Client: The target is a bacterial GIY-YIG nuclease family protein.

Target sequence: MSDGVPDLKLDWERCEGEWSLLTTCDPPPYATGVYVIWEPLLFVRGRRAVCVGQGPIRARLAEHRRDERIGHHGTGSLLVTWAPCRPDARAGVVRFLAARYRPYENQSDPRADPVSVNLPL

Starting nanobody: QVQLQESGGGLVQPGGSLRLSCAASGSISSINFVGWYRQAPGKQREPVAISALGIKIEYAEPVKGRFTISRDNAQNKVYLQMNSLKPEDTAVYYCWLAKGLFSGESWGQGTQVTVSS

Modelled complex:
């Protein structure tokens, strides 16, 4: 049953259990894959995606901590989920997540075919 | 499960101040979210102030600049300082905390605040 089953199952949230701050998330240096940066919406107990991205996770998060566009959203209050993801699927996963969450900063490759995944959080 | 008990409510004239306290039965140092909600007669319970790890604090628009949420981890207490009170602030105020963004919440029993001349 392919319509209700994701194309790929990812192992989300490896930084500090239930949720991790962008400022303190410290994945292993070898970790590569996909990630979502979230703005918590406290009054509705929800979240809104700021960025969906891919690559060497530690390096990419460090870049985002310095990024003025991310800073517009209050870097110190942002949360991160990430997952290891094989290189050939990353662009498709980012495309899928970006369509689902419509992040403020969209880094999806429009040429990539979407690859569906189990959703983070 | 942490148990919560509010105190400090009462009757106050417009323009007055109250400080609500919320005593927790256990340590709150590991609790990521603390807050206050209120419910006026005939209305749904609504958030008033929520603090996430002391990094982000959100206030409802009608109370910005008048109310201040704070916490004391050593005494396991959460506070709501309410200044410049108005009749529309009349409500039962509830202490709230949560372990995660979407899980592990606990509620107090509520304390009545009445603002009337």
């Amino acid at each position: 049953m392919s319509d209700g089953v994701p194309d790929l199952k990812l192992d989300w949230e490896r930084c500090e259990g239930e949720w991790s701050l962008l400022t303190t998330c410290d994945p292993p240096p070898y970790a590569t894959g996909v990630y979502v940066i979230w703005e918590p919406l406290l009054f509705v107990r929800g979240r809104r995606a700021v960025c969906v991205g891919q690559g060497p996770i530690r390096a990419r998060l460090a870049e985002h901590r310095r990024d003025e566009r991310i800073g517009h959203h209050g870097t110190g209050s942002l949360l991160v989920t990430w997952a290891p993801c094989r290189p050939d699927a990353r662009a498709g996963v980012v495309r899928f997540l970006a369509a689902r969450y419509r992040p403020y900063e969209n880094q999806s490759d429009p040429r990539a075919d979407p690859v569906s995944v189990n959703l983070p959080l | 499960q942490v148990q919560l008990q509010e105190s400090g409510g009462g009757l106050v004239q417009p323009g007055g101040s109250l400080r609500l306290s919320c005593a927790a039965s256990g340590s709150i140092s590991s609790i990521n979210f603390v807050g206050w909600y209120r419910q006026a007669p005939g209305k749904q319970r609504e958030p008033v102030a929520i603090s996430a790890l002391g990094i982000k604090i959100e206030y409802a628009e009608p109370v910005k600049g008048r109310f201040t949420i704070s916490r004391d981890n050593a005494q396991n207490k959460v506070y709501l300082q309410m200044n410049s009170l108005k009749p529309e602030d009349t409500a039962v105020y509830y202490c709230w905390l949560a372990k995660g963004l979407f899980s592990g919440e606990s509620w107090g029993q509520g304390t009545q605040v009445t603002v009337s001349s």

Consultant: All structures and binding effects here are computed predictions, not measurements.

Client: What does F102W in the binder's CDR3 do?

Consultant: Predicted binding is about the same. F102 lies against target R45, G46 and R47, while tryptophan keeps R47 and hydrogen-bonds to the R45 backbone. The trade appears even, and the starting design remains the parent sequence.

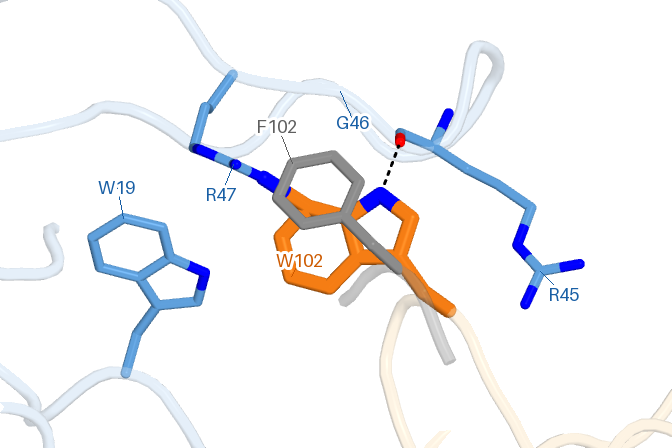
F102W near target W19, R45, G46 and R47, with the old side chain gray, the new one orange and target residues blue. The close-ups each come from a single predicted structure, whose polar contacts are dashed; some don't hold up in repeat predictions, and the text doesn't count them.

Client: And G100H, in the same loop?

Consultant: Predicted affinity is essentially unchanged. Glycine only grazes target E18, whereas histidine rests against E18 and W19. The added contact brings no evident benefit, so G100 stays.

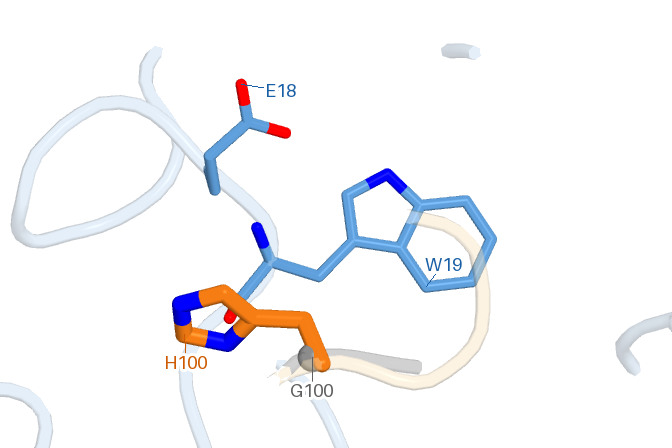
G100H beside target E18 and W19, with the old binder laid onto the new pose.

Client: What about L53N in CDR2 with L101Y in CDR3?

Consultant: The modelled interaction gets stronger. L53 has no stable partner, but N53 hydrogen-bonds to the target's G76 backbone. L101 meets target P40 and L42; tyrosine reaches W19, P40, L41, G46, R47 and L79, and hydrogen-bonds to the backbones of L41, V44 and G46. A ring with a polar tip plausibly suits this mix of nonpolar surface and exposed backbone, though neither mutation can take sole credit. Both enter the parent sequence.

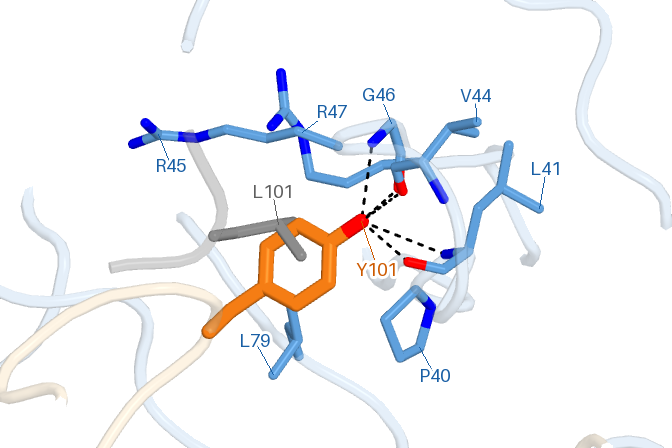
L101Y among target P40, L41, V44, G46, R47 and L79.

Client: How do I55T and K56I in CDR2 fare?

Consultant: Predicted binding is weaker. I55 sits against target G74 and G76, while the smaller threonine just brushes G76. K56 forms a salt bridge with target E39, hydrogen-bonds to the P40 backbone and touches L42; isoleucine exchanges all that for contact with S77. Either loss could matter, and neither mutation is kept.

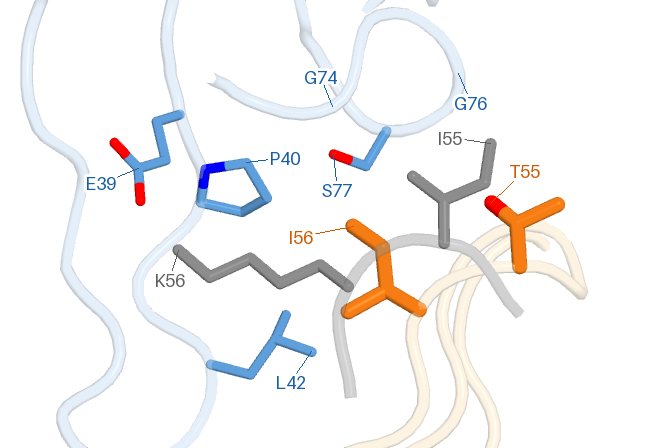
K56I and I55T with target E39, P40, L42, G74, G76 and S77.

Client: What happens with F33A in CDR1 plus Y101K?

Consultant: This variant is far inferior by the score. It cannot be placed reliably on the target, so its contacts are unknown. Alanine removes the ring that meets target L42, and lysine replaces the binder's extensively engaged tyrosine. Losing both aromatic surfaces probably costs too much packing.

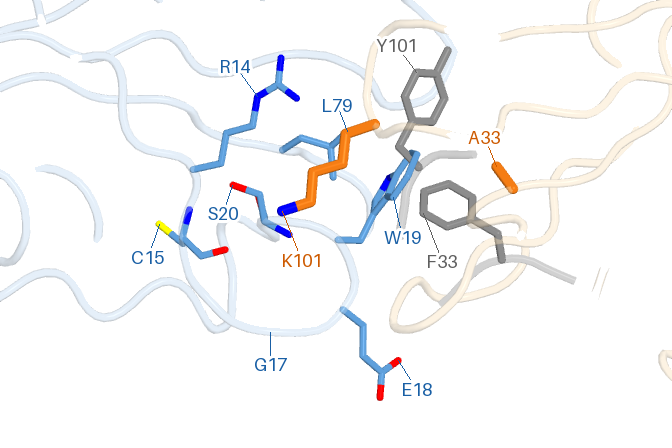
Y101K and F33A with target R14, C15, G17, E18, W19, S20 and L79.

Client: And K56Y and Y59E in CDR2, with S103E in CDR3?

Consultant: Predicted affinity decreases sharply, and no dependable binding arrangement emerges. In the parent sequence, K56 pairs with target E39, Y59 grazes target F43, and S103 hydrogen-bonds to target E18. Removing a positive charge and adding negative ones may suit these target glutamates poorly.

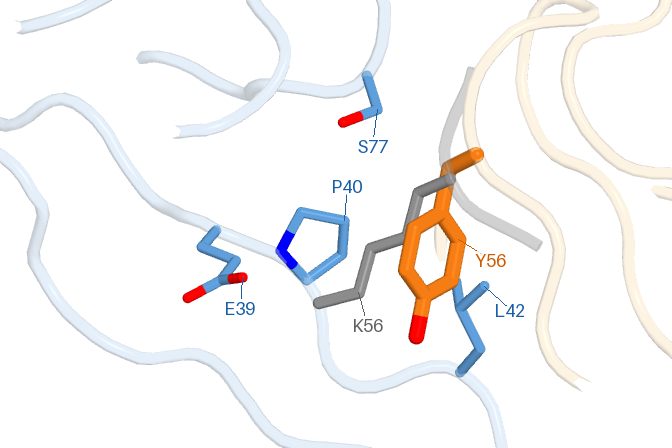
K56Y near target E39, P40, L42 and S77, with the variant laid onto the earlier design's pose.

Client: What of N32L in CDR1, with A52Y and Y59H in CDR2?

Consultant: The combination is computed to be unfavorable. L32 keeps target L21 and adds W19. Y52 keeps alanine's contacts with target L42 and S77, adding P40 and a hydrogen bond to the S77 backbone. Position 59 still hardly reaches target F43. Elsewhere, binder I55 loses target G74, and Y101 loses its bond to target V44. Extra bulk might shift the fit, but the contacts give no clear explanation.

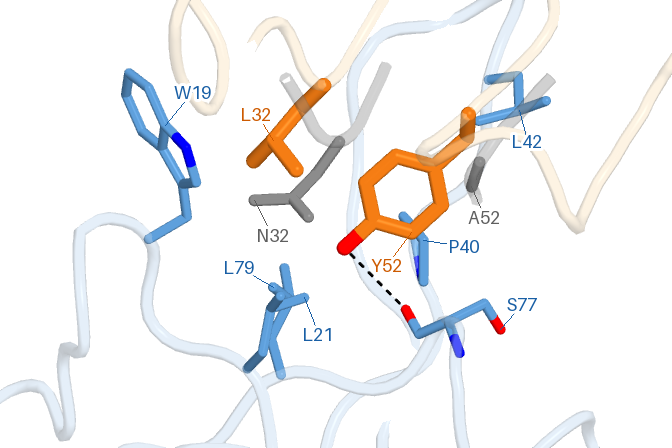
A52Y and N32L with target W19, L21, P40, L42, S77 and L79.

Client: How about I50F in CDR2 with S103N?

Consultant: The modelled interaction gets weaker. I50 touches target L42 and F43, but phenylalanine reaches only L42, which binder A52 no longer meets. N103 trades serine's hydrogen bond to target E18 for one to the G17 backbone, while touching both residues. The rigid ring may fit badly at 50, although its effect is not isolated.

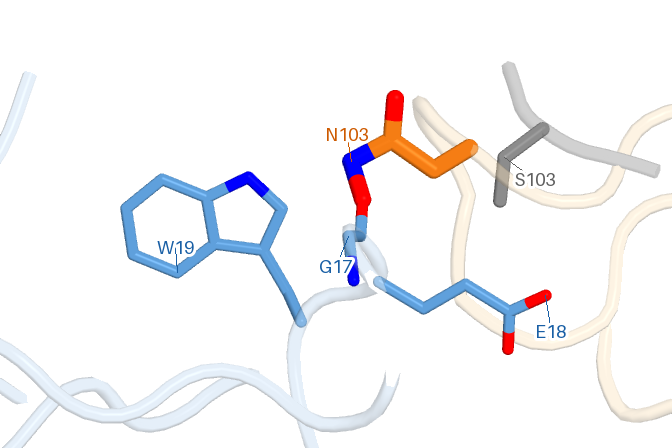
S103N beside target G17, E18 and W19.

Client: What do K56R, Y59M and F102D do together?

Consultant: They are inferior by the score. Arginine keeps the salt bridge to target E39 but hydrogen-bonds to S77 and the H73 backbone instead of P40. M59 remains marginal at target F43. D102 swaps packing against target R45 for a salt bridge with R47. The new polar contacts apparently fail to repay what is lost.

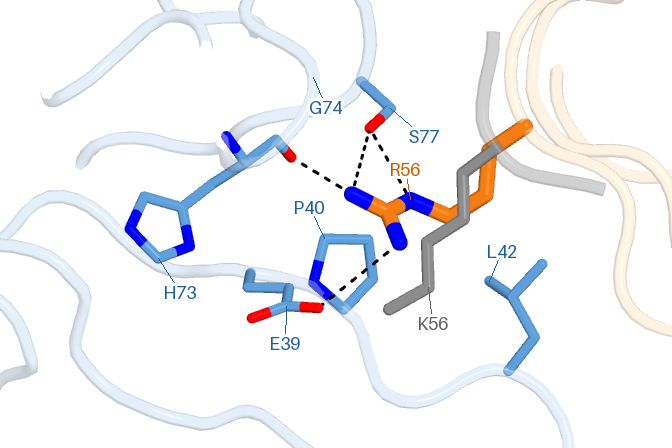
K56R with target E39, P40, L42, H73, G74 and S77.

Client: And K56T, Y101V and S103Y?

Consultant: Predicted binding is much weaker, with no trustworthy placement of the binder. Threonine cannot form lysine's salt bridge with target E39, valine lacks the reach and hydroxyl of Y101, and a bulky ring replaces the serine bonded to target E18. Any of these could contribute.

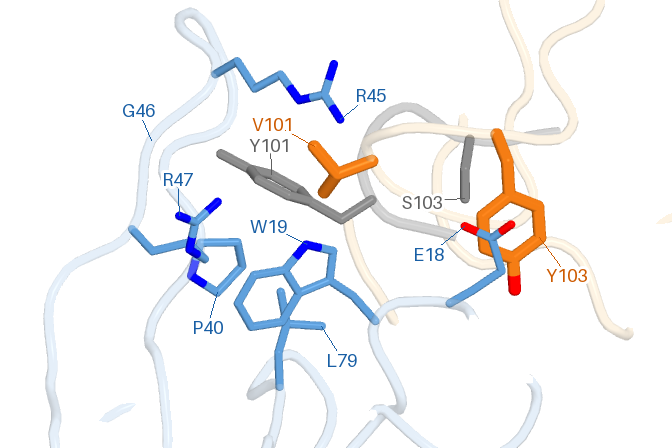
Y101V and S103Y near target E18, W19, P40, G46, R47 and L79, with the variant laid onto the earlier design's pose.

Client: What does N53D do alone?

Consultant: Predicted affinity decreases. The hydrogen bond to the target's G76 backbone disappears, aspartate finds no lasting partner, and binder Y101 loses its bond to target V44. A likely reason is that asparagine's amide can donate a hydrogen bond, whereas the similarly shaped, charged aspartate cannot.

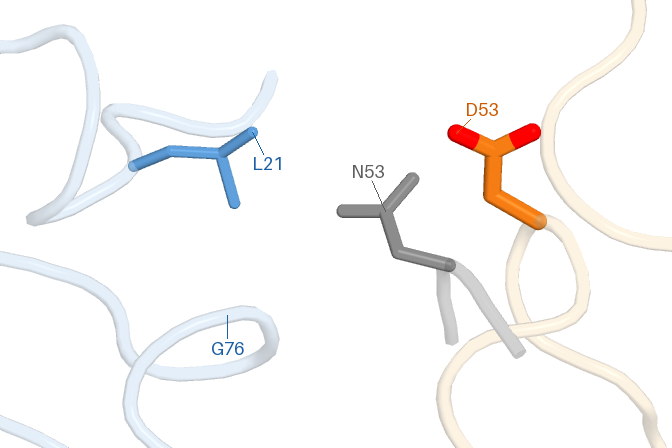
N53D near target L21 and G76.

Client: And K56P?

Consultant: That mutation is computed to be unfavorable. Proline retains none of lysine's contacts with target E39, P40 and L42. Binder N53 and I55 also lose target G76 and G74, respectively, suggesting that CDR2 shifts. The parent sequence still carries only L53N and L101Y.

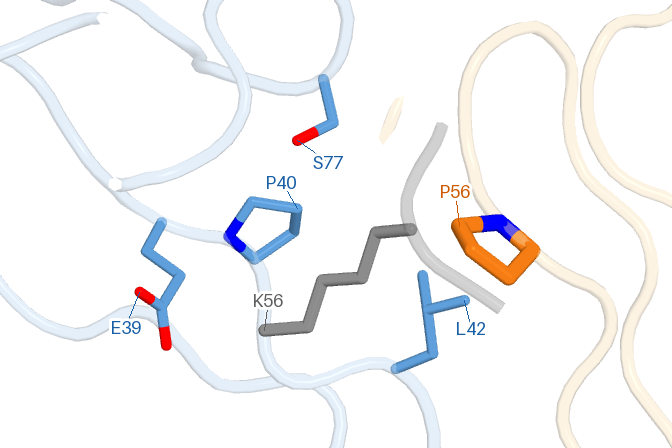
K56P with target E39, P40, L42 and S77.

Client: What about S30G and F33L in CDR1, with A52M?

Consultant: This variant is superior by the score. M52 keeps alanine's contacts with target L42 and S77 and extends to P40 and L79, plausibly because a flexible nonpolar chain can follow that surface. L33 only skims target L42 and R45, where F33 rested on L42, and position 30 makes no consistent contact either way. Binder N32, N53 and I55 lose contacts with target L21, G76 and G74, respectively. The individual effects are unresolved, and all three mutations join the parent sequence.

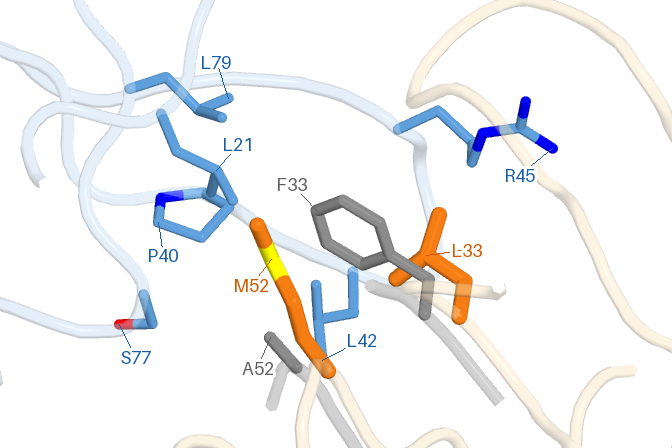
A52M and F33L with target L21, P40, L42, R45, S77 and L79.

Client: How does I50L fare?

Consultant: Predicted affinity increases. Leucine touches the same target residues as isoleucine, L42 and F43. Around it, binder L33 settles against target L42, N53 regains its bond to target G76, and I55 recovers target G74. Moving the side chain's branch point seems to let the neighbors seat better. I50L is carried forward.

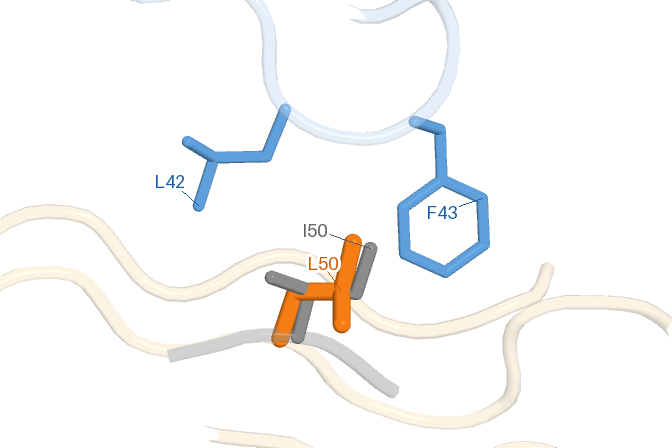
I50L against target L42 and F43.

Client: What happens with K56M?

Consultant: The modelled interaction gets far weaker. Methionine preserves packing against target P40 and L42 and adds S77, but loses the E39 salt bridge and the P40 backbone hydrogen bond. Since the two side chains are similar in size, this points to lysine's charged tip as the important feature.

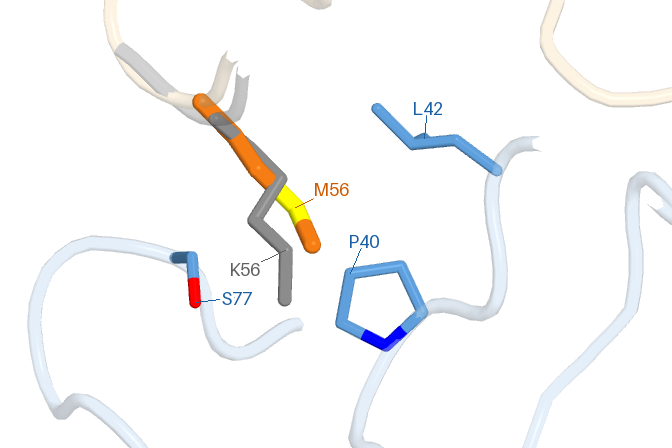
K56M near target P40, L42 and S77, with the old binder laid onto the new pose.

Client: And L33K with L50I?

Consultant: The pair is computed to be highly unfavorable, and no reliable complex results. L50I merely restores the isoleucine of the previous parent sequence beside target L42 and F43, so L33K is the likelier main cause. It puts a charge where leucine meets the target's nonpolar W19 and L42. Neither mutation is kept.

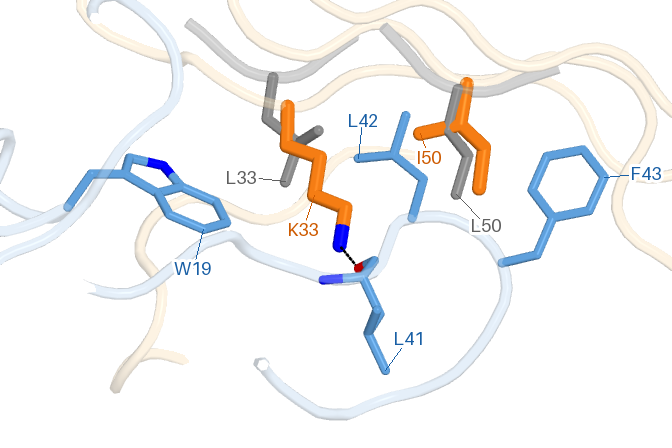
L33K and L50I with target W19, L41, L42 and F43.

Client: Which design is best overall?

Consultant: The one carrying S30G, F33L, I50L, A52M, L53N and L101Y. Its predicted binding is far stronger than the starting design's, and its interface is modelled with confidence.

Final sequence: QVQLQESGGGLVQPGGSLRLSCAASGSISGINLVGWYRQAPGKQREPVALSMNGIKIEYAEPVKGRFTISRDNAQNKVYLQMNSLKPEDTAVYYCWLAKGYFSGESWGQGTQVTVSS

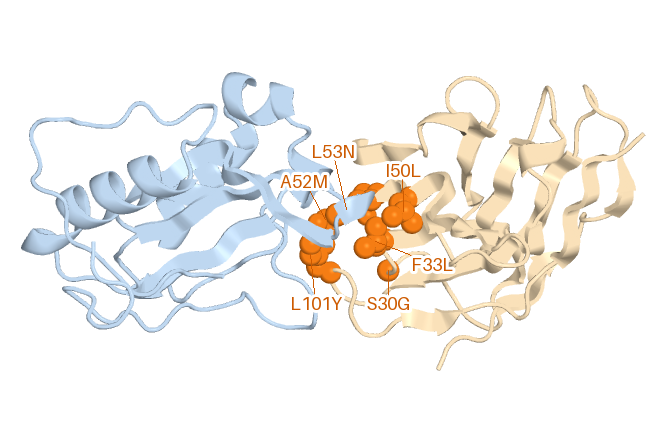
The whole final complex, with the target pale blue, the binder pale orange and side chains that differ from the start as orange spheres.

Client: What does this target want from a binder?

Consultant: The predictions favor nonpolar cover over target W19, P40, L42, F43 and L79, supplied by binder L33, L50 and M52, with framework P47 and A60 beside target F43. They also favor tyrosine at 101, which combines broad packing with hydrogen bonds to the target's L41 and G46 backbones.

Among polar positions, the clearest preferences are lysine at 56, for target E39 and the P40 backbone, and asparagine over aspartate at 53, for the G76 backbone. Binder E58 bonds to the target's L42 and F43 backbones, and E105 pairs with target R45, though no variant tests either.

The predictions argue against replacing K56 or Y101, placing a charge at 33 or 53 and, less certainly, putting aromatic rings at 50 or 52. Extra contacts alone, as with histidine at 100, need not improve predicted binding.